Biochemist: How does the starting minibinder sit on its target, WD repeat-containing protein 76 from Timema?

Target, possibly a single domain: MCHREARVWDLRTATKPSPKPVCHLAHPKGLTSAFYSSRGSYLLTTCNDDRLRVYDVRHVSTNRPPVIASTKHNNHTGRWLSTFKARWHPQREDTFIVGSMELPKAIEVYGIHGQKMIRLQSTANLTTICSACVFHPSQLLVAGANSSGKVHVFL

Starting binder: QRPFDDDGKPLLKTVKLILPNGKEVTVPVFEDSDGSAYANLPKEIKGFSHEEIERILLQVLAQ

Computed backbone of the complex, before any changes:
């Protein structure tokens, strides 16, 4: 059973014995990922309710952090592929990457408010679902792969 | 001359990857018709976690 709760920690208390999360972000279905942005300003979750959510966690408290994006995304990759895990850019806090189940198959790049910025397609050869996608940290390059081992690279 | 490919695509380069098990492999990277590139990773990838695959992708991008 997938975990349905993302937990947010305050680093000031996380180093104490028996640290506790500041707040709990319940989701309607199981989460496949929850990742802080590079400087910890935002939390990106990938949920089996077919949503990608961005939370503003800059001012973490016991109050629920604001949801600044809730974007529909088919997260059901089926039994033979690993699940999608949407990933922040490693240097920037304003963009994230994830593969797509939709036709034509693509790697998708989103802005912080859930706007789809780029769909990277190759109609001839990108025919597999890229369940793992990453940005190059400093160049305008991305890569995606699935568990079958085919890797696609876009400039 | 036709370098390594599995569908008549030109070879762009080879990349050296360090797998999570410490093994070094050399993988050909082929040019696709639209200017993108692709490669086929070795079968060992079937046992790697999502995060291990992401680290392999970063190695491909670094070269």
């Amino acid at each position: 059973m997938c975990h349905r709760e993302a937990r947010v920690w305050d680093l000031r208390t996380a180093t104490k014995p028996s640290p506790k999360p500041v707040c709990h972000l319940a989701h309607p279905k199981g989460l496949t990922s929850a990742f802080y942005s590079s400087r910890g300003s935002y939390l990106l979750t990938t949920c089996n309710d077919d949503r990608l959510r961005v939370y503003d966690v800059r001012h973490v408290s016991t109050n629920r952090p604001p949801v600044i994006a809730s974007t529909k995304h088919n997260n059901h990759t089926g039994r033979w592929l690993s699940t999608f895990k949407a990933r922040w850019h490693p240097q920037r806090e304003d963009t994230f990457i994830v593969g797509s189940m939709e036709l034509p198959k693509a790697i998708e790049v989103y802005g912080i408010h859930g706007q789809k910025m780029i769909r990277l397609q190759s109609t001839a050869n990108l025919t597999t679902i890229c369940s793992a996608c990453v940005f190059h940290p400093s160049q305008l390059l991305v890569a995606g792969a699935n568990s079958s081992g085919k890797v696609h690279v876009f400039l | 001359q036709r370098p390594f490919d599995d569908d008549g695509k030109p070879l762009l380069k080879t990349v050296k990857l360090i797998l999570p098990n410490g093994k070094e492999v050399t993988v050909p990277v082929f040019e696709d018709s639209d200017g993108s590139a692709y490669a086929n990773l070795p079968k060992e990838i079937k046992g790697f976690s999502h995060e291990e695959i992401e680290r392999i992708l970063l190695q491909v991008l670094a070269q």

Structural biologist: The structures are predicted, and every verdict on binding is computed from them, not measured. The binder's third strand pairs with a target strand, through backbone hydrogen bonds from Ala37 and Ala39 to target Val153 and Val151. Its second helix lies across neighbouring strands. The binder has 63 residues, so any higher number here belongs to the target.

Biochemist: On that helix, Glu54 forms a salt bridge with target Arg87 and touches Val134. Would one expect p.Glu54Gln to bind less well than the start?

Structural biologist: Yes, weaker binding is expected. Gln54 keeps both neighbours and hydrogen-bonds to Arg87, but a neutral amide is probably a poorer partner for arginine than a carboxylate.

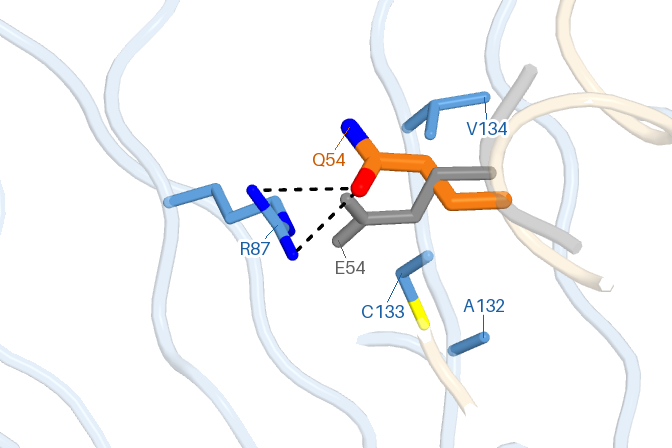
p.Glu54Gln near target Arg87 and Val134, with the old side chain gray, the new one orange and target residues blue. Here and below, any dashes link polar atoms that lie close in one sampled model; the description keeps to bonds found in a majority of the models.

Biochemist: Loop residue Leu41 touches target Gly149 and Val151, while helical Leu57 covers Ala132, Val134, Ala143, Gly144, Ala145 and Val151. Is p.Leu41Ile + p.Leu57Ile a gain or a loss?

Structural biologist: A predicted loss. Both isoleucines keep the leucines' partners, so those contacts don't explain it, and neither substitution can be singled out.

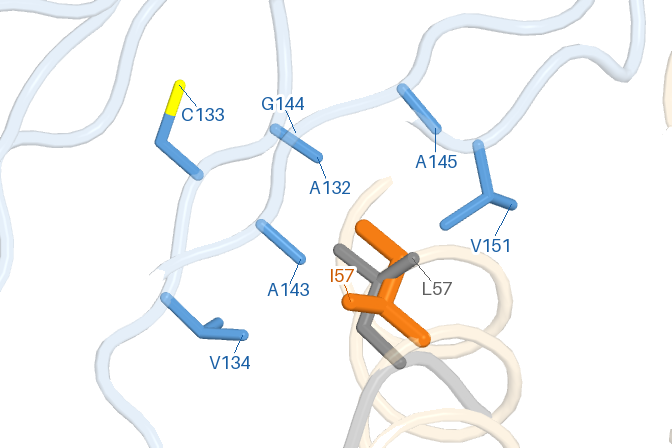
p.Leu57Ile among target Ala132, Val134, Ala143 and Val151.

Biochemist: Further along the helix, Leu61 meets target His136, Leu141, Val142 and Ala143. After p.Leu41Val + p.Leu61Tyr, is predicted binding more or less avid?

Structural biologist: Far less avid, the prediction suggests, with no reliable bound arrangement. Tyrosine may be too large or polar for that site, although the loop changes too.

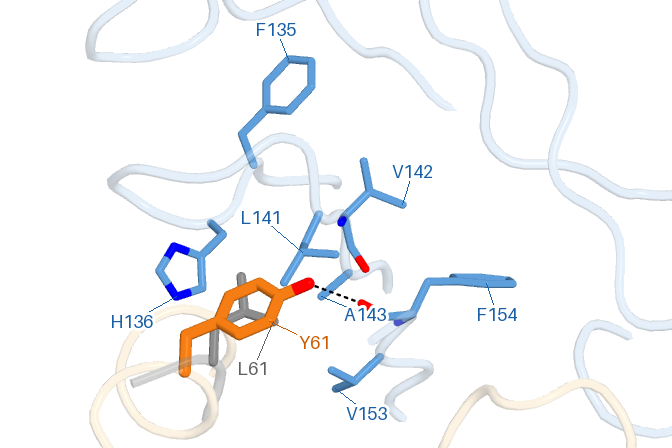
p.Leu61Tyr beside target His136, Leu141 and Ala143.

Biochemist: Is weaker binding expected from p.Glu54Asn, which replaces the acid facing target Arg87?

Structural biologist: Yes, weaker binding is predicted. Asn54 touches Arg87 and Val134 without a salt bridge, and binder Glu51 switches from Lys85 to Arg87. The arginine seems to favor an acidic partner.

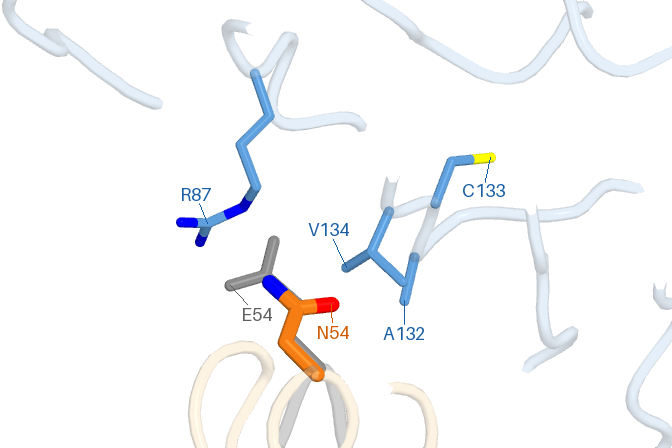
p.Glu54Asn near target Arg87 and Val134.

Biochemist: Is p.Leu57Lys, over the target patch around Ala143 and Val151, a gain or a loss in your view?

Structural biologist: A large computed loss, and the binder cannot be placed with confidence. Burying a charge among alanines and valines probably costs lysine its water without offering a partner.

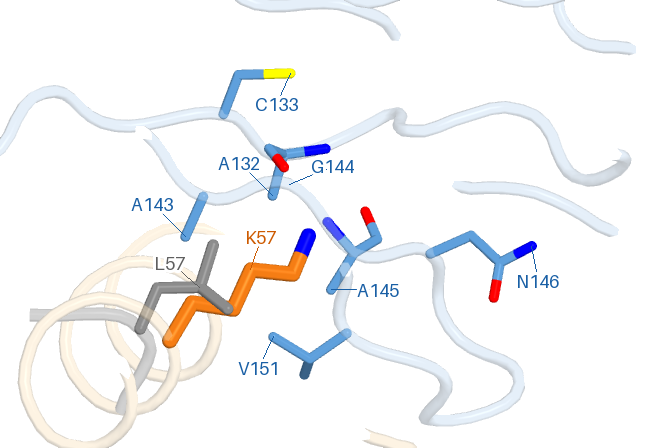
p.Leu57Lys laid onto the earlier design's pose, near target Ala132, Ala143 and Val151.

Biochemist: With p.Leu57Ile alone on that patch, is the binder expected to hold more or less tightly?

Structural biologist: Less tightly, by prediction. Ile57 loses Gly144 but keeps the other neighbours. Branching next to the backbone may suit this surface and the helix less well, so hydrophobicity alone seems insufficient.

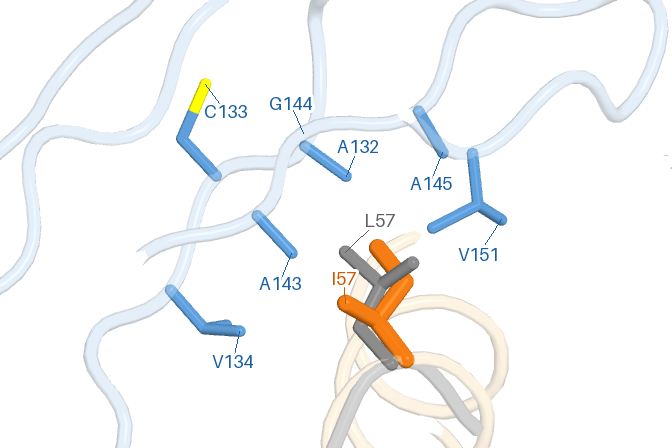
p.Leu57Ile with target Val134, Gly144 and Val151.

Biochemist: Ala39 pairs with target Val151, and Glu54 with Arg87. Is p.Ala39Phe + p.Glu54Ser predicted to bind less well than the running best?

Structural biologist: Yes, much weaker binding is expected, and no convincing complex emerges. Serine removes the charge and phenylalanine might crowd the paired strands, but their effects can't be separated.

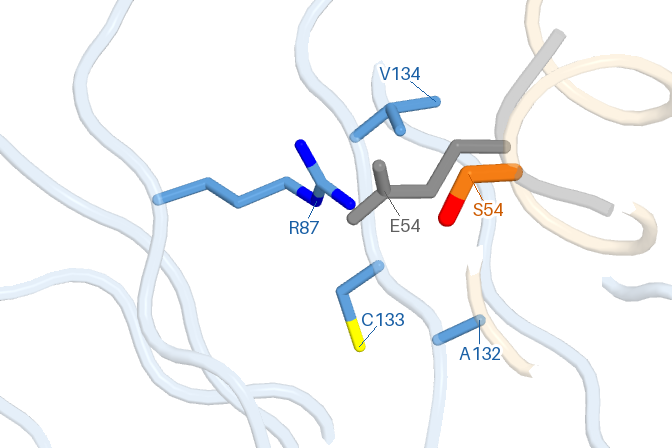
p.Glu54Ser beside target Arg87 and Val134.

Biochemist: Leu41 rests against target Gly149 and Val151. Is p.Leu41Val by itself a gain or a loss?

Structural biologist: A predicted gain, making this variant the running best. Val41 keeps the backbone hydrogen bond to Gly149 but leaves Val151. Binder Lys43 now reaches Ser148, and Phe48 reaches Ser147 and Gly149, while Ile45 leaves Gly149. Local repacking may be the benefit. This also casts suspicion on Tyr61 in the earlier pair.

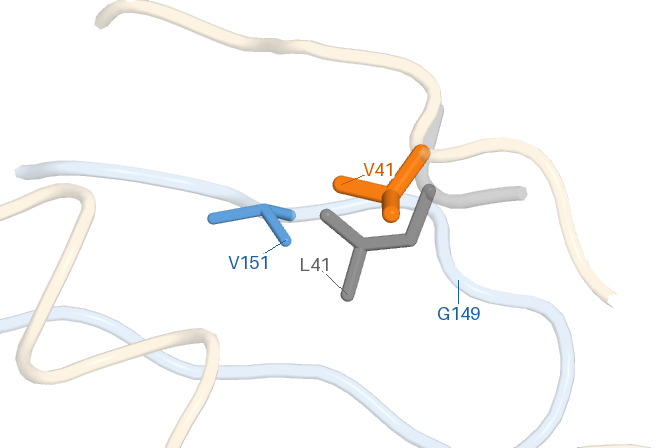
p.Leu41Val next to target Gly149 and Val151.

Biochemist: With Val41 carried forward, Ile53 touches target Ala132, Ala145, Asn146 and Ser147, beside Leu57's patch. After p.Ile53Thr + p.Leu57Val, is predicted binding more or less avid?

Structural biologist: Less avid, as modelled. Thr53 loses Ser147, and Val57 retains only Val134, Ala143 and Val151. The smaller side chains probably leave this surface underfilled.

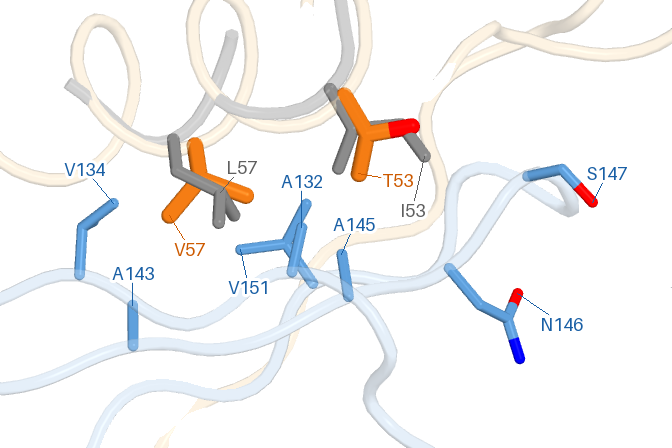
p.Ile53Thr + p.Leu57Val near target Ala132, Ala145, Ser147 and Val151.

Biochemist: Loop residue Asp34 hydrogen-bonds to target Ser122, and Leu57 covers its nonpolar patch. Would one expect p.Asp34Glu + p.Leu57Arg to weaken binding?

Structural biologist: Yes, a severe weakening is predicted, leaving the binder's position uncertain. As with lysine, a buried charge is the likely trouble, though Glu34 may contribute.

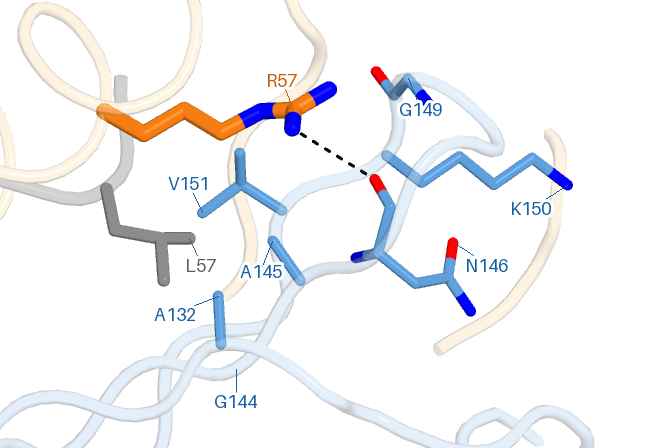
p.Leu57Arg among target Ala132, Ala145 and Val151.

Biochemist: Ala39 bonds to target Val151 through its backbone. Is p.Ala39Ile a gain or a loss?

Structural biologist: A computed loss. Ile39 preserves that bond and adds packing against Val151, so the contacts offer no clear reason. Extra bulk may strain the strand pairing.

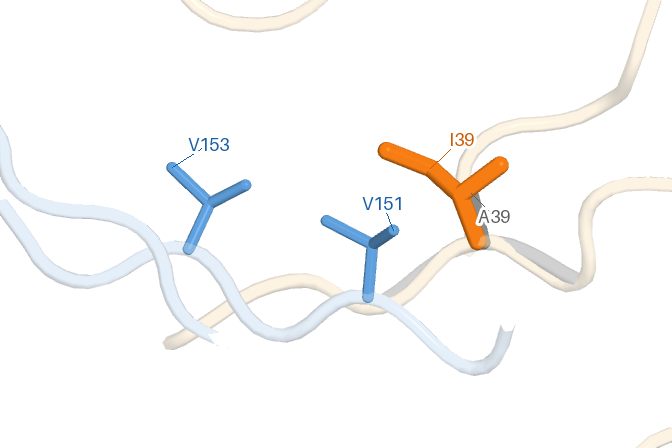
p.Ala39Ile beside target Val151 and Val153.

Biochemist: Leu57 and Leu61 share target Ala143, with Leu61 also against His136 and Leu141. Is p.Leu57Tyr + p.Leu61Phe expected to bind more or less avidly?

Structural biologist: Far less avidly, by prediction, and without a trustworthy placement. Two aromatic rings may be too bulky to let the helix settle against the strands.

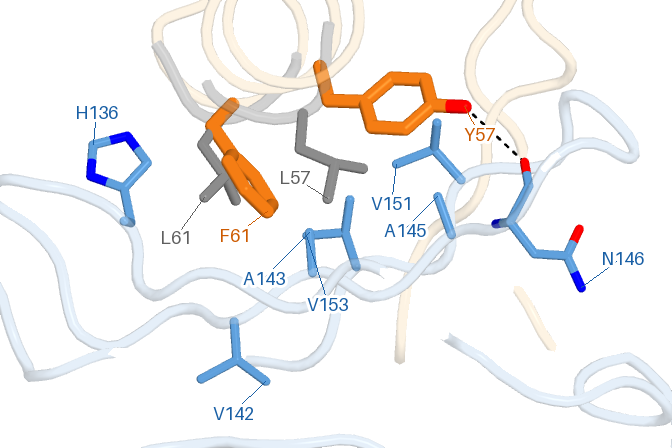
p.Leu57Tyr + p.Leu61Phe near target His136, Ala143 and Val151.

Biochemist: Helical His50 hydrogen-bonds to target Ser82 and the Thr83 backbone, and touches Lys85 and Ala132. Leu61 lies against Ala143. Would one expect p.His50Phe + p.Leu61Val to bind less well?

Structural biologist: Yes, weaker binding is predicted. Phe50 meets Ser82, Lys85, Ser131 and Ala132 but cannot make those hydrogen bonds, while Val61 trades Ala143 for Val134. Either change could matter.

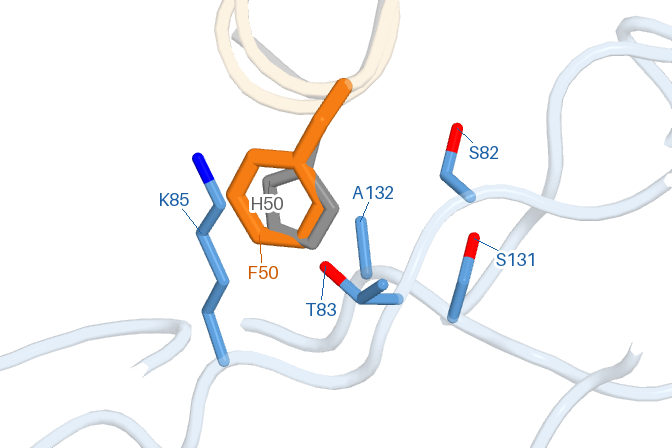
p.His50Phe with target Ser82, Thr83 and Lys85.

Biochemist: Take His50 again, beside target Ser82 and Lys85, with Leu57 on its patch. Is p.His50Glu + p.Leu57Val a gain or a loss?

Structural biologist: A large predicted loss, with no dependable complex to inspect. The earlier Val57 variant still has a defined interface, so replacing histidine may compound the poorer packing.

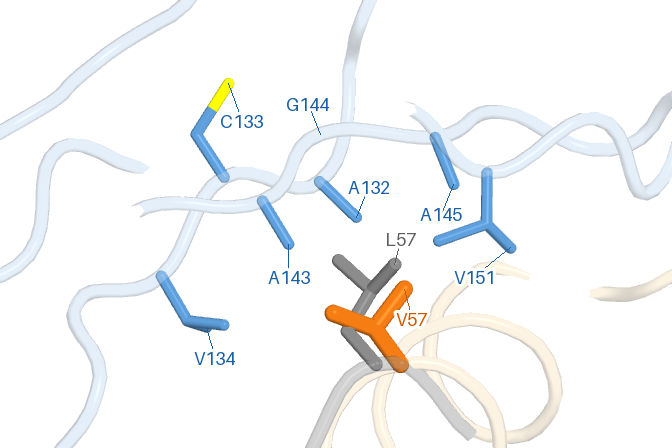
p.Leu57Val among target Ala132, Val134, Ala143 and Val151.

Biochemist: Leu58 touches target Val134 from the same helix. After p.His50Ser + p.Leu58Phe, which also replaces Ser82's partner, is modelled binding more or less avid?

Structural biologist: Less avid, in the prediction. Ser50 only grazes Ser82 and Lys85, and Phe58 still meets just Val134. Losing histidine's reach and hydrogen bonds is a plausible cause, though not isolated.

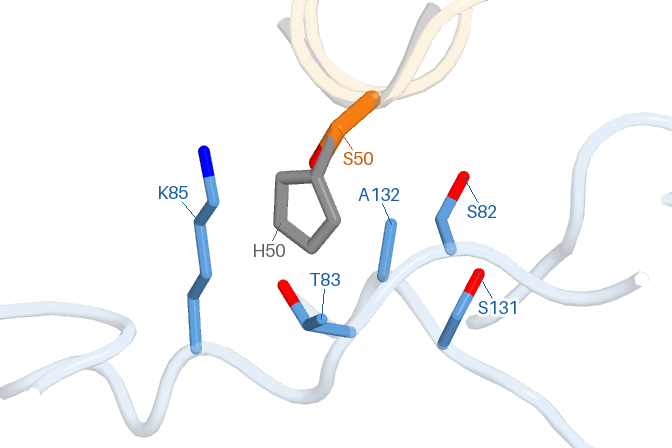
p.His50Ser near target Ser82, Thr83 and Lys85.

Biochemist: Asp32, on the second strand, hydrogen-bonds to target Ser122 and Asn125. Ala62, at the helix end, has no persistent partner. Would one expect p.Asp32Tyr + p.Ala62Leu to bind less well?

Structural biologist: No, one would expect better binding, and both substitutions join the running best. Tyr32 rests against Asn125 and hydrogen-bonds to Lys150, while Leu62 reaches His136 and Pro137. The new bond, the added nonpolar coverage or both may help.

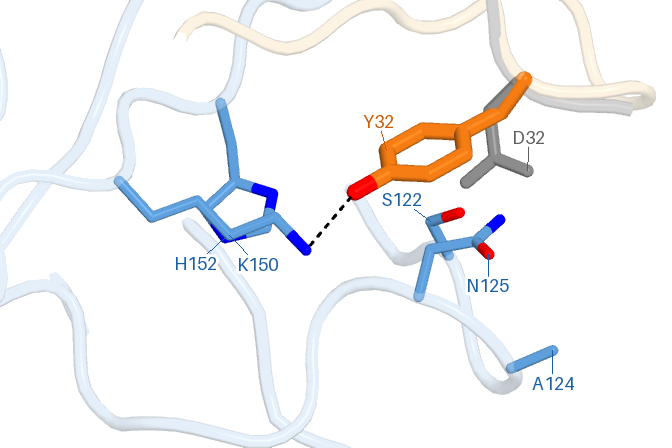
p.Asp32Tyr beside target Ser122, Asn125 and Lys150.

Biochemist: Glu24, also on the second strand, makes no lasting target contact. Is p.Glu24Val a gain or a loss?

Structural biologist: Seemingly neither; the prediction is a wash. Val24 doesn't engage the target either, which probably explains it. Glu24 stays.

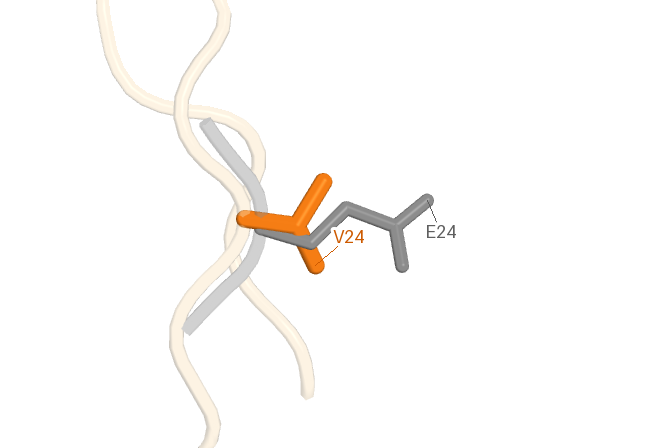
p.Glu24Val, with no target residue near enough to draw.

Biochemist: Glu31, on that strand, lacks a regular target partner, and Val41 touches Gly149. After p.Glu31Gln + p.Val41Leu, is predicted binding more or less avid?

Structural biologist: More avid, as computed, so this becomes the running best. Gln31 stays off the target, while Leu41 regains Val151. Since valine is favored earlier, either the preference depends on the other substitutions or removing Glu31's charge helps indirectly. The contacts don't settle it.

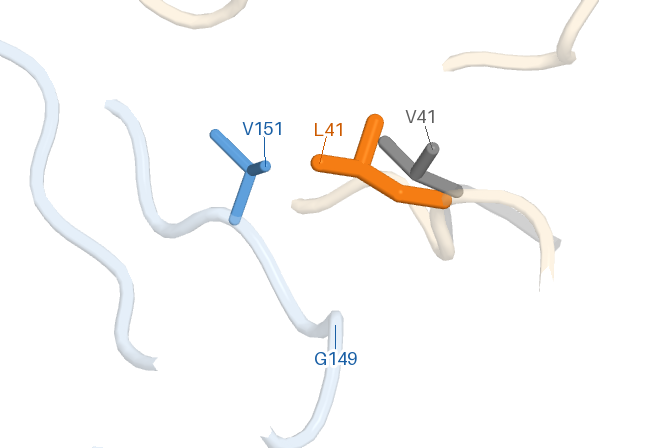
p.Val41Leu next to target Gly149 and Val151.

Biochemist: Loop residue Phe4 has no consistent target contact, and helical Val60 just brushes Val153. Is p.Phe4Tyr + p.Val60Ile predicted to bind less well than the running best?

Structural biologist: No, comparable binding is expected, and neither is kept. Tyr4 remains uninvolved, and Ile60 meets Val151, apparently adding little where the binder already packs.

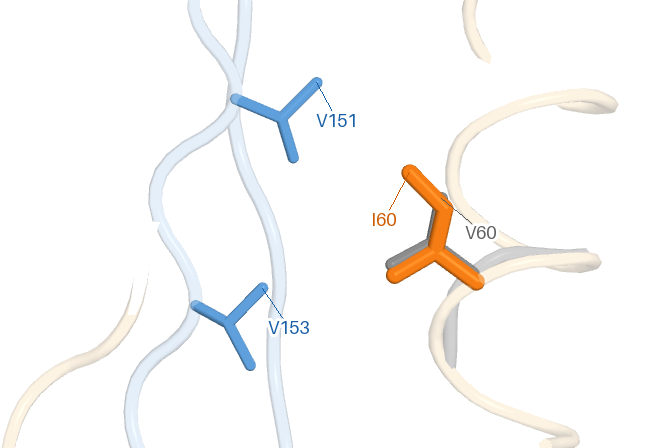
p.Val60Ile near target Val151 and Val153.

Biochemist: Which design is best overall?

Structural biologist: The one carrying p.Glu31Gln + p.Asp32Tyr + p.Ala62Leu, with leucine restored at position 41. It is predicted to bind far better than the start, with a confidently modelled interface.

Its sequence: QRPFDDDGKPLLKTVKLILPNGKEVTVPVFQYSDGSAYANLPKEIKGFSHEEIERILLQVLLQ

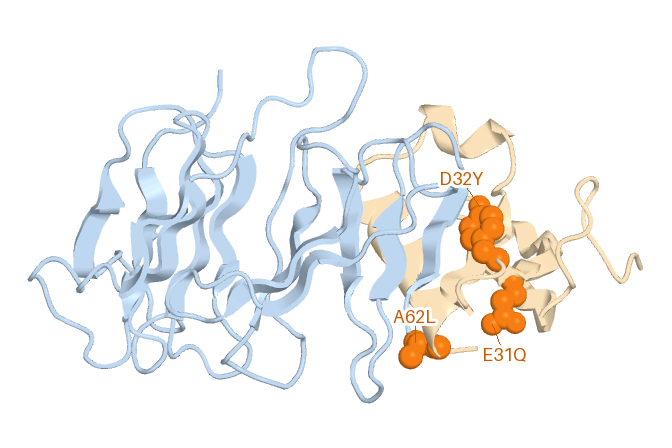
The whole final complex, target pale blue and binder pale orange, with side chains that differ from the start as orange spheres.

Biochemist: What does this target want from a binder?

Structural biologist: The predictions favor backbone pairing from binder Ala37, Ala39 and Leu41 to target Val153, Val151 and Gly149. Position 39 does best small, while 41 takes leucine or valine depending on context. Alongside, they favor a helix with Leu57 on the target's alanine- and valine-rich patch and Leu61 beside His136 and Ala143.

Around that nonpolar core, they favor an acid at 54 for target Arg87 and, judging from paired substitutions, histidine at 50 for Ser82 and Thr83. Tyr32 and Leu62 are favored together, reaching target Lys150 and Pro137 respectively.

They argue against neutralizing Glu54, enlarging Ala39 or replacing Leu57, where every variant with a charged, aromatic, shorter or differently branched side chain fares worse. Aromatic rings at 61 also look risky, although they appear only alongside other substitutions.